# Editing a nanobody against a rubrerythrin domain

Target, a rubrerythrin diiron-binding domain-containing protein from Archaeoglobus: MEDKILILKGIIEKAYRIEAGFENEAYFHGFIEVLDDEQKRVLLKLIMDSEKHKITLEKLAKILGFELSKPEEIKFSYDDKRIFNEIYELEITAKILYEQISERFADILGENVEIFKELAREEEMHAKLVEKYVDRTLRIV

Starting binder, a nanobody (VHH) of 115 residues: QVQLQESGGGLVQPGGSLRLSCAASGSKFPIFVFGWYRQPPGKQREWVATIGSNGFIIYADSVKGRFAISRDNAKNTVYLQMNDLKPEDTAVYYCNAHLRSRKSWGQGTQVTVSS

Computed backbone of the complex, before any changes:
Amino acid sequence: MEDKILILKGIIEKAYRIEAGFENEAYFHGFIEVLDDEQKRVLLKLIMDSEKHKITLEKLAKILGFELSKPEEIKFSYDDKRIFNEIYELEITAKILYEQISERFADILGENVEIFKELAREEEMHAKLVEKYVDRTLRIV
Amino acid sequence: QVQLQESGGGLVQPGGSLRLSCAASGSKFPIFVFGWYRQPPGKQREWVATIGSNGFIIYADSVKGRFAISRDNAKNTVYLQMNDLKPEDTAVYYCNAHLRSRKSWGQGTQVTVSS
């Protein structure tokens, strides 16, 4: 029981890090200036939705009896050709984490498991919104 | 359609090391996100680690500091270096691959950590 709650906390903390990663306004402010209007609209939607998800995780943590601490920062590139690839990978990772939470911890979560199932679906939708901007030819050096 | 083939599993003593590999075929493009999962005996499949094409990496707490995920984009292959293995690491290890919103799974490779 207690070990399972600690595992759940660890996964929630990793999802929280991803959701909080969109709060780097200095990085996103400079990057927004080079995006077209459609790309800006998509990015702003993701930022707004990630703030809602962050707040949801904070509320759920309190219900589960723990606090979420300041997360380790996520480093983004300064390359406008890479930002949507980076966002896509974060959205897929968040989906993975929310699926793990909903699949493994229903006994602890009770009715709150449905919140994580919906979060997973929202991250899939975010991935779909950005995938047309993902450059398939980029290589890691 | 992406096909995944795991290899490198086996029997190892506690404290030992293994390196798992997972090769993706059937895609002209690098896989965007690779993941490793494991299914311990009698338990649900659990996430282990994730690596993006740009080098973003995240680990489950139970393996952080002991396991290292890496990838070779030219070979479309993901690796899991497992060090300081413990009996609780005994599981069938699966890789998966995300190309856009689709995901594919391998068949799994058995890792057994036992004296």

Residues are numbered sequentially along each chain, without an antibody numbering scheme. The site was mostly helical, centered on the target's stretch from Glu86 to Arg104, with Lys14 on another helix and Arg136 in a loop near the C-terminus. The starting nanobody met it with all three of its binding loops (CDR1, CDR2 and CDR3) and part of its framework.

All structures and outcomes here were computed, and none has been tested in the laboratory. Each edit was made to the working design, meaning the best sequence so far, and judged against it.

## 1. Asn54Ser

Asn54Ser appeared to raise predicted affinity for the target. In CDR2, Asn54 had rested against the target's Glu86. Serine instead hydrogen-bonded to the target's Glu89 through both backbone and side chain. A carboxylate is a good acceptor, and the short serine probably placed its donors where Glu89 could reach them. This became the working design.

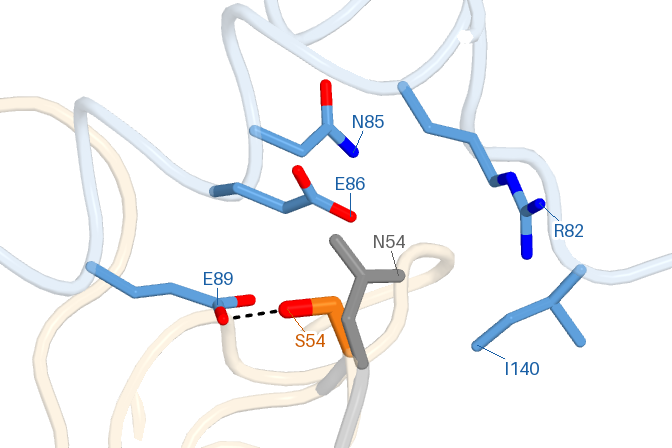
Asn54Ser near the target's Glu86 and Glu89, with the old side chain gray, the new one orange and target residues blue. These views use one predicted model apiece and draw its polar contacts as dashes; some don't hold up in repeat predictions, and the text doesn't count them.

## 2. Ile58Val

Ile58Val was expected to leave binding about as it was. Valine is one carbon shorter, but it kept this CDR2 position's contact with the target's Lys14. Elsewhere, the binder's Thr50 settled against target Thr93, and its Phe56 reached target Ile18 and Ile74. These extra contacts brought no clear benefit, and isoleucine stayed.

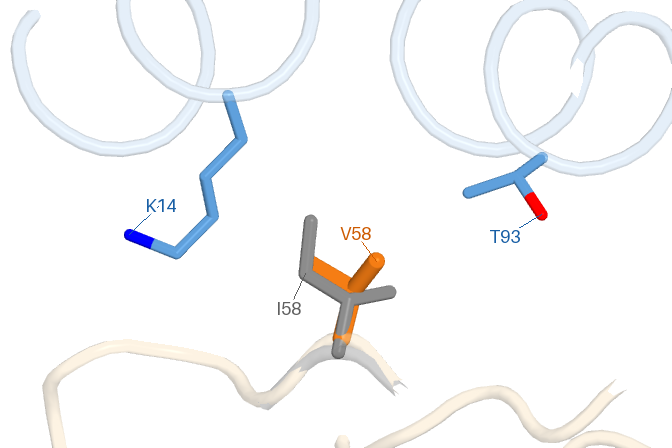
Ile58Val beside the target's Lys14 and Thr93.

## 3. Ser101Glu

Ser101Glu left predicted affinity essentially unchanged. Ser101, in CDR3, had hydrogen-bonded to the target's Glu131. Glutamate gave that up and formed a salt bridge with the target's Lys128, but also brought its negative charge close to Glu124 and Glu131. Attraction and repulsion plausibly canceled on this patch of mixed charge. The edit was not kept.

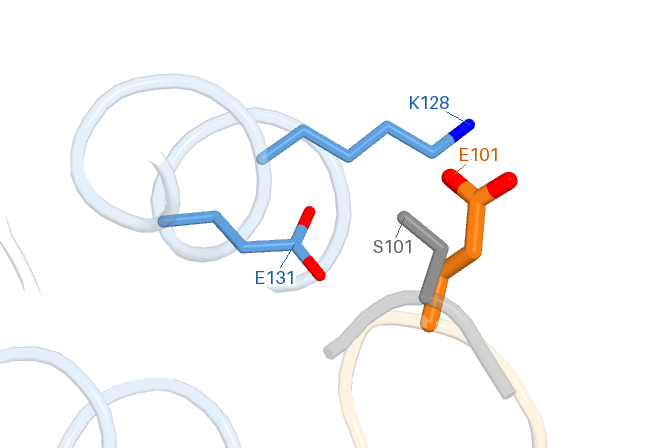
Ser101Glu with the target's Lys128 and Glu131.

## 4. Thr50Tyr

The Thr50Tyr variant fell far below the working design in predicted binding. Thr50, in CDR2, had only grazed the target's Thr93 and Ile96, yet with tyrosine there the nanobody could not be placed reliably. Light contact need not mean spare room, although with no trustworthy structure the cause remained uncertain. Threonine stayed.

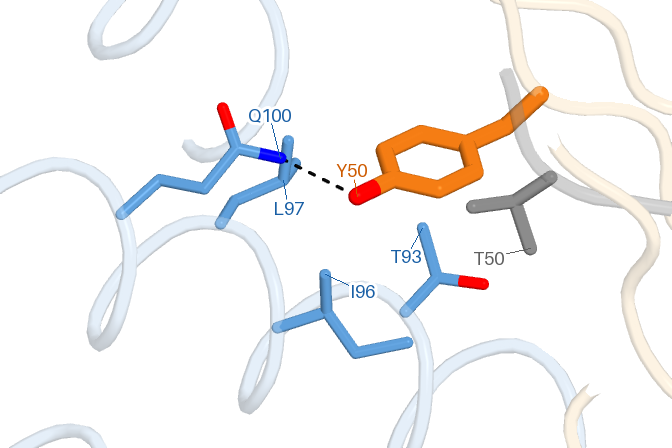
Thr50Tyr facing the target's Thr93, Ile96, Leu97 and Gln100.

## 5. Gly52Thr

Gly52Thr helped binding in the prediction. Glycine, lacking a side chain, had hardly reached the target's Glu89, whereas threonine lay against it. The added contact, and perhaps a stiffer CDR2, could explain the gain.

Other contacts shifted too. The binder's Phe56 left target Thr93 and picked up Ile18 and Ile74, its Phe29 reached target Thr137, and its Ile58 lost target Lys14. The working design now carried Thr52 and Ser54.

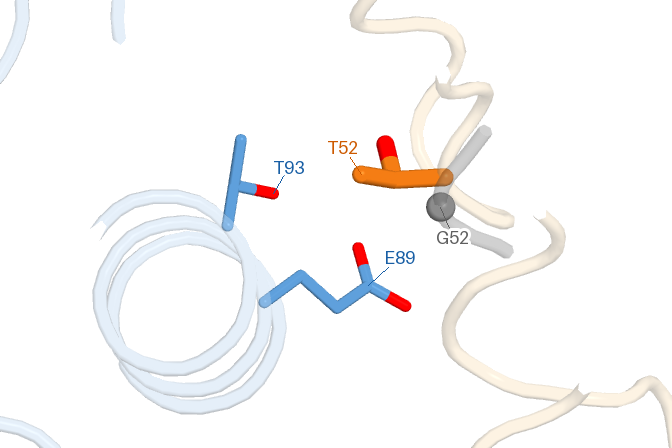
Gly52Thr next to the target's Glu89 and Thr93.

## 6. Phe56Leu

Phe56Leu appeared to lower predicted affinity sharply. The CDR2 phenylalanine had nestled among the target's Arg17, Ile18, Ile74 and Leu90, and the leucine variant gave no dependable binding arrangement. Leucine is also hydrophobic, so greasiness alone seemed insufficient. A broad, flat ring may have been needed to span those residues. The edit was dropped.

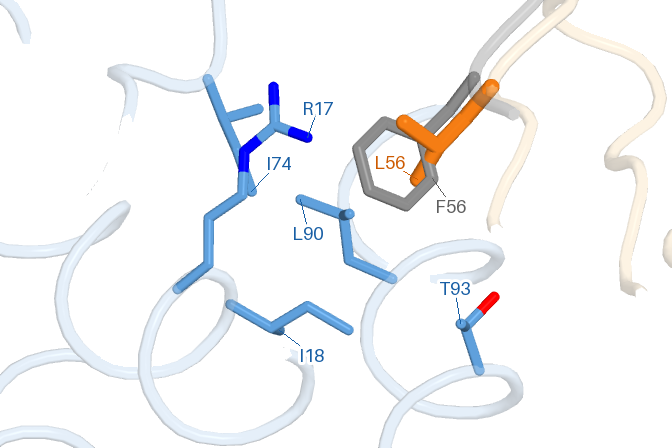
Phe56Leu among the target's Arg17, Ile18, Ile74, Leu90 and Thr93.

## 7. Pro30Ile

Pro30Ile was expected to weaken binding greatly. Pro30, in CDR1, had merely brushed the target's Arg136 and Leu138, and with isoleucine the complex became uncertain. Such faint contacts did not explain the loss. Proline restricts the backbone, so it may have held the loop in shape for the binder's neighboring Phe29 and Phe32. It was retained.

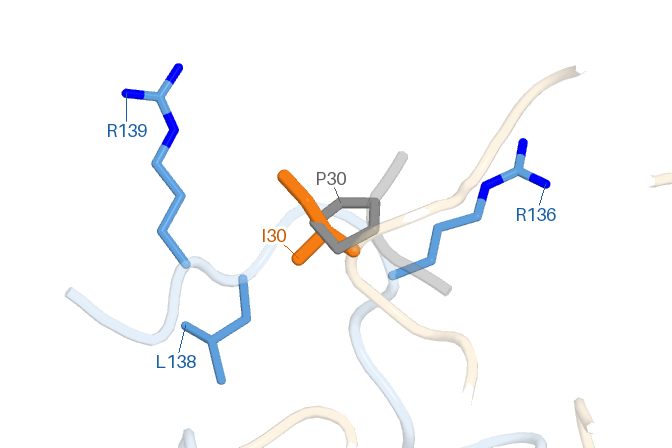
Pro30Ile laid onto the earlier design's pose, near the target's Arg136, Leu138 and Arg139.

## 8. Phe32Lys

Phe32Lys cut predicted affinity severely. This CDR1 ring had lain against the target's Tyr88, Glu89, Val134 and Arg136, bridging a helix and the C-terminal loop. No convincing complex emerged with lysine. Although it might have paired with Glu89, it offered a thin, flexible chain in place of a ring and risked repulsion from Arg136. Phenylalanine stayed.

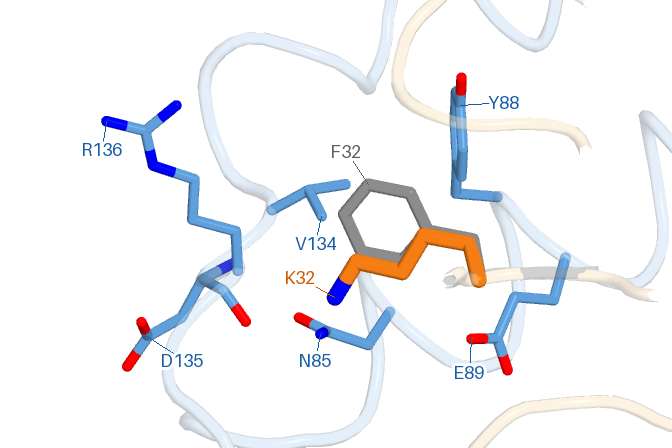
Phe32Lys laid onto the earlier design's pose, with the target's Tyr88, Glu89, Val134 and Arg136.

## 9. Thr50Ser

The Thr50Ser variant trailed the working design badly in predicted binding. Serine kept the hydroxyl and removed only a methyl group, yet the nanobody's placement became unreliable. Threonine's slight contact with the target's Thr93 and Ile96 did not account for that. Since a smaller residue had now fared as poorly as a larger one, threonine's branched shape may have mattered, perhaps by supporting the binder's own strand. The edit was discarded.

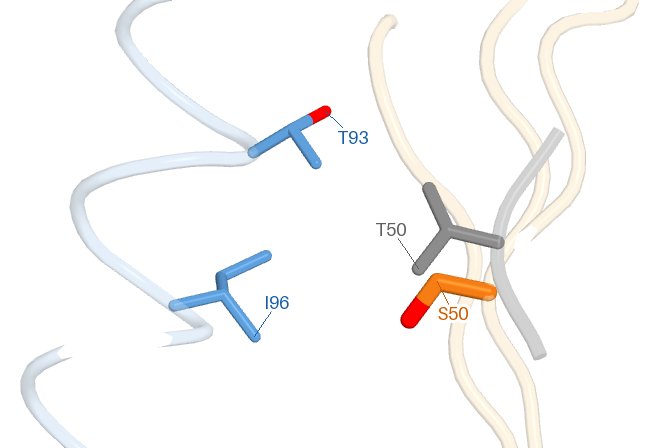
Thr50Ser opposite the target's Thr93 and Ile96.

## 10. His98Tyr

His98Tyr hurt predicted binding, though less drastically. In CDR3, tyrosine touched the same target residues as histidine had, Ile92 and Ile96. The differences appeared in CDR2, where the binder's Phe56 lost target Ile18 and its Ile58 traded target Thr93 and Leu97 for Lys14. The larger ring may have nudged the whole nanobody, loosening hydrophobic contacts some distance away. Histidine was kept.

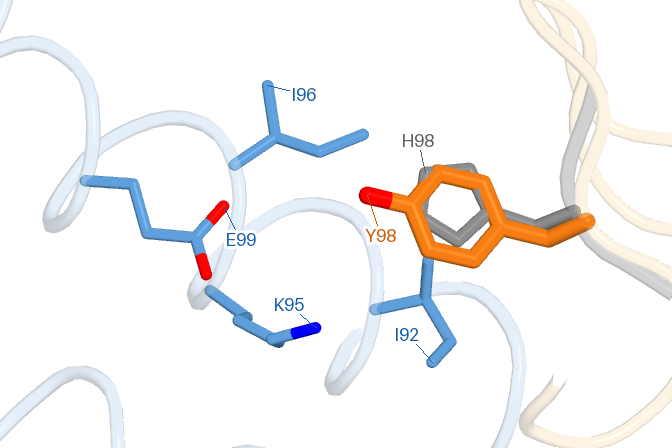
His98Tyr by the target's Ile92, Lys95, Ile96 and Glu99.

## 11. Phe29Leu

Phe29Leu seemed to leave predicted affinity much lower. Phe29, in CDR1, had leaned on the target's Arg136 and Thr137, and the leucine variant had no well-defined position on the target. An aromatic face can lie along an arginine and interact favorably with its charge, which leucine does poorly. That may be what was lost, and the edit was not carried forward.

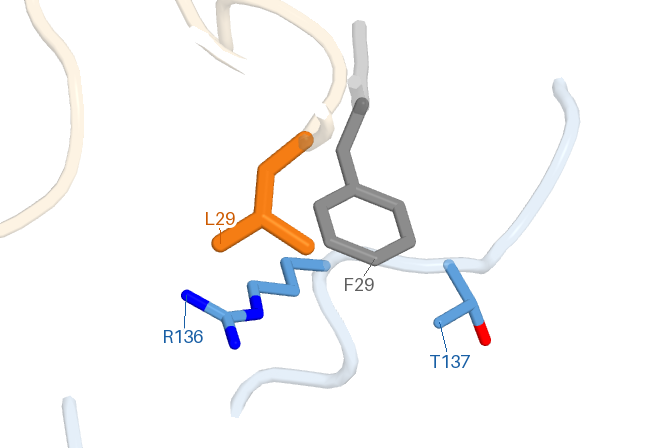
Phe29Leu laid onto the earlier design's pose, beside the target's Arg136 and Thr137.

## 12. Thr50Phe

Thr50Phe was expected to weaken binding substantially. A hydrophobic ring might seem a good partner for the target's Ile96, which threonine only skimmed along with Thr93, but no reliable complex resulted. Tyrosine's hydroxyl was therefore unlikely to have been the whole problem earlier. Taken with serine, the results suggested a need for threonine's particular size and shape, so it stayed.

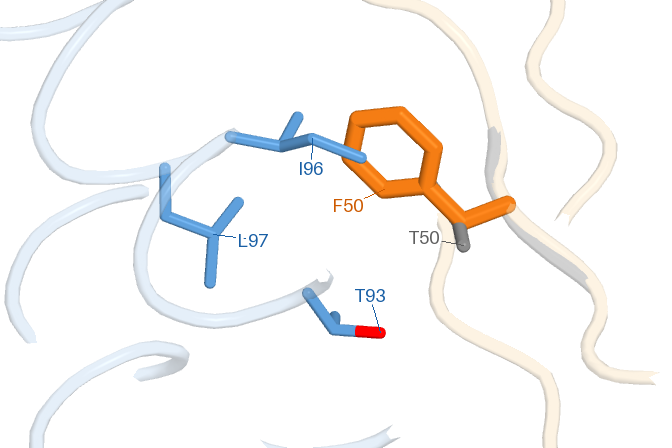
Thr50Phe laid onto the earlier design's pose, facing the target's Thr93, Ile96 and Leu97.

## 13. Ile58Gly

Ile58Gly caused a large drop in predicted affinity. In this working design, Ile58 sat against the target's Thr93 and Leu97. Glycine removed the side chain altogether, and the binding arrangement became doubtful. Valine had been tolerated in an earlier background, so the position probably needed a branched hydrophobic residue, both to cover the helix and to steady its own strand. Isoleucine remained.

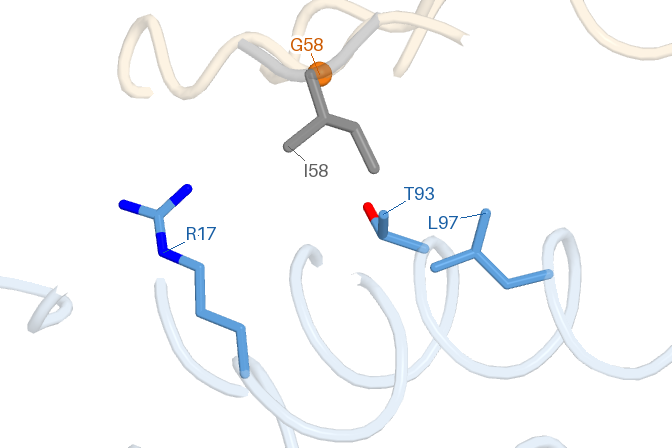
Ile58Gly laid onto the earlier design's pose, near the target's Arg17, Thr93 and Leu97.

## 14. Ser54Asn

The Ser54Asn variant performed far worse than the working design in predicted binding. It undid the first edit, removing the serine that hydrogen-bonded to the target's Glu89, and yielded no credible complex. Asparagine had allowed a modeled interface in the starting design, when position 52 was glycine. The benefit of Thr52 therefore seemed to depend on having the smaller serine nearby. Ser54 was kept.

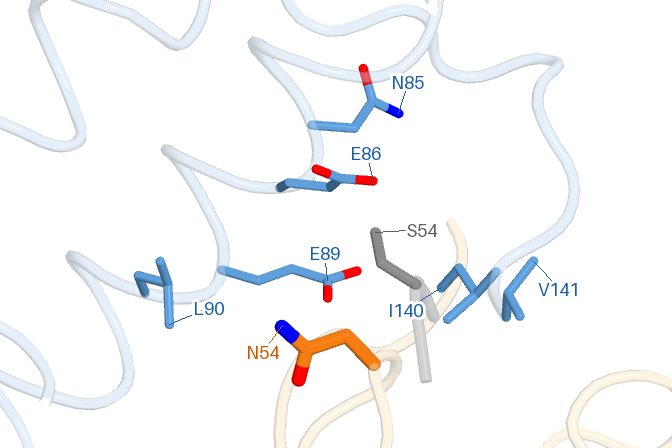
Ser54Asn with the target's Asn85, Glu86, Glu89 and Ile140.

## 15. Phe56Gln

Phe56Gln did heavy damage to predicted binding. It replaced the ring that had contacted the target's Arg17, Ile18, Ile74 and Leu90 with a flexible polar amide, and the nanobody's position could no longer be trusted. Glutamine is a poor match for a largely hydrophobic patch. Together with the leucine result, this pointed to a need for aromatic bulk, and Phe56 stayed.

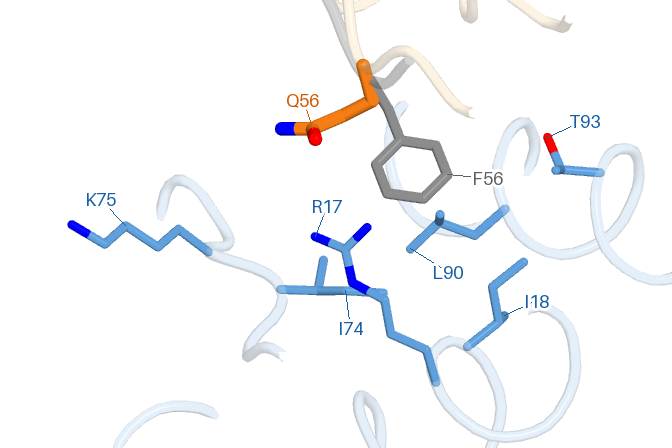
Phe56Gln laid onto the earlier design's pose, among the target's Arg17, Ile18, Ile74 and Leu90.

## 16. Val33Thr

Val33Thr appeared to reduce predicted affinity steeply. Val33, in CDR1, had pressed against the target's Glu89 and Ile92, and the threonine variant gave no dependable structure for the complex. The two residues have nearly the same shape, with a hydroxyl replacing a methyl, so polarity was the likely problem. Burying a hydroxyl is costly unless it finds a hydrogen-bond partner. Valine was retained.

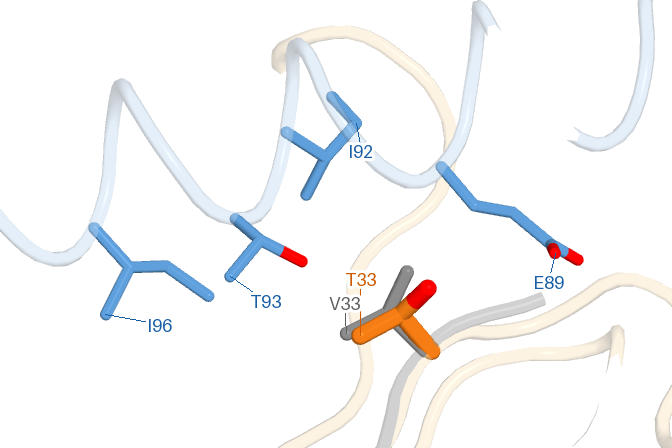
Val33Thr laid onto the earlier design's pose, by the target's Glu89, Ile92, Thr93 and Ile96.

## 17. Ser53Tyr

Ser53Tyr was expected to improve binding. In CDR2, Ser53 had hydrogen-bonded to the target's Glu89. Tyrosine instead reached the target's C-terminal loop, hydrogen-bonding to the backbone of Leu138 and Ile140 and resting its ring on Ile140. The binder's Thr52 and Ser54 still engaged Glu89, which probably left position 53 free to take up this new surface. The binder's Phe29 lost its contact with target Thr137, but the variant came out ahead and became the working design.

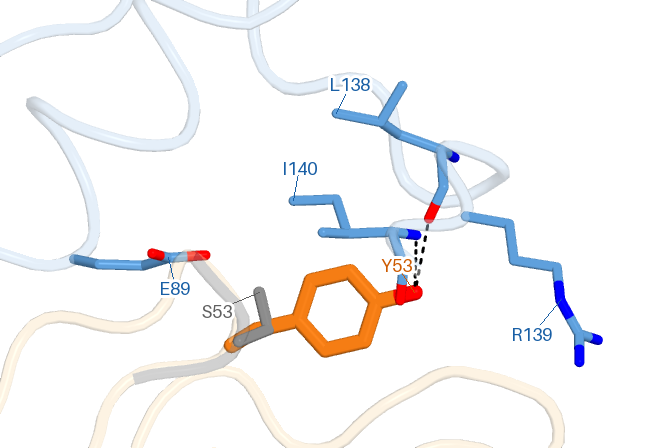
Ser53Tyr with the target's Glu89, Leu138, Arg139 and Ile140.

## The best design

The best design combined Gly52Thr, Ser53Tyr and Asn54Ser, all adjacent in CDR2. Its predicted binding was far better than the starting nanobody's, and its interface was modeled with confidence.

Final sequence: QVQLQESGGGLVQPGGSLRLSCAASGSKFPIFVFGWYRQPPGKQREWVATITYSGFIIYADSVKGRFAISRDNAKNTVYLQMNDLKPEDTAVYYCNAHLRSRKSWGQGTQVTVSS

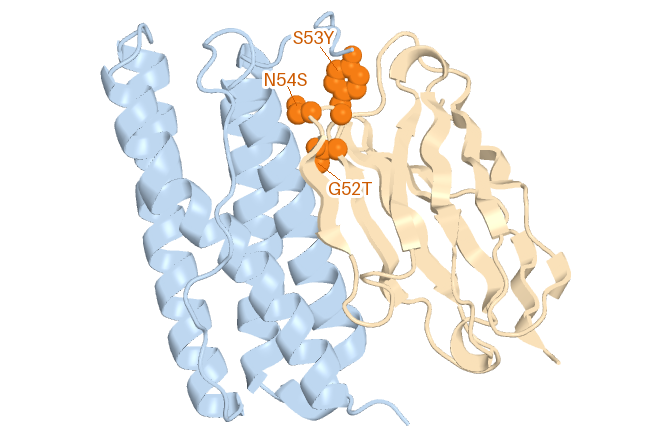
The whole final complex, with the target pale blue, the binder pale orange and the side chains that differ from the start as orange spheres.

## What this target wants from a binder

The predictions favored small hydroxyl-bearing residues around the target's Glu89, supplied by the binder's Thr52 and Ser54, with Tyr53 between them reaching to target Leu138 and Ile140. They favored aromatic rings at binder positions 29 and 32, against target Arg136, and at 56, against target Arg17, Ile18, Ile74 and Leu90.

Along the target's central helix, the preference was for branched hydrophobic residues at binder positions 33 and 58, and for histidine over tyrosine at 98. The binder's Pro30 and Thr50 were worth keeping despite their light contact.

Other binder residues contributed to the modeled interface but were never edited. Trp47 lay against target Lys14, Leu97 and Gln100. Glu46, Asp61, Arg100 and Lys103 formed salt bridges with target Arg104, Lys14, Glu131 and Glu99, respectively.

The predictions argued against replacing the phenylalanines with leucine or polar side chains, making position 33 polar, stripping the side chain from 58, enlarging or trimming Thr50, and pairing Asn54 with Thr52. Adding a negative charge at binder position 101, among the target's mixed charges, offered no predicted gain.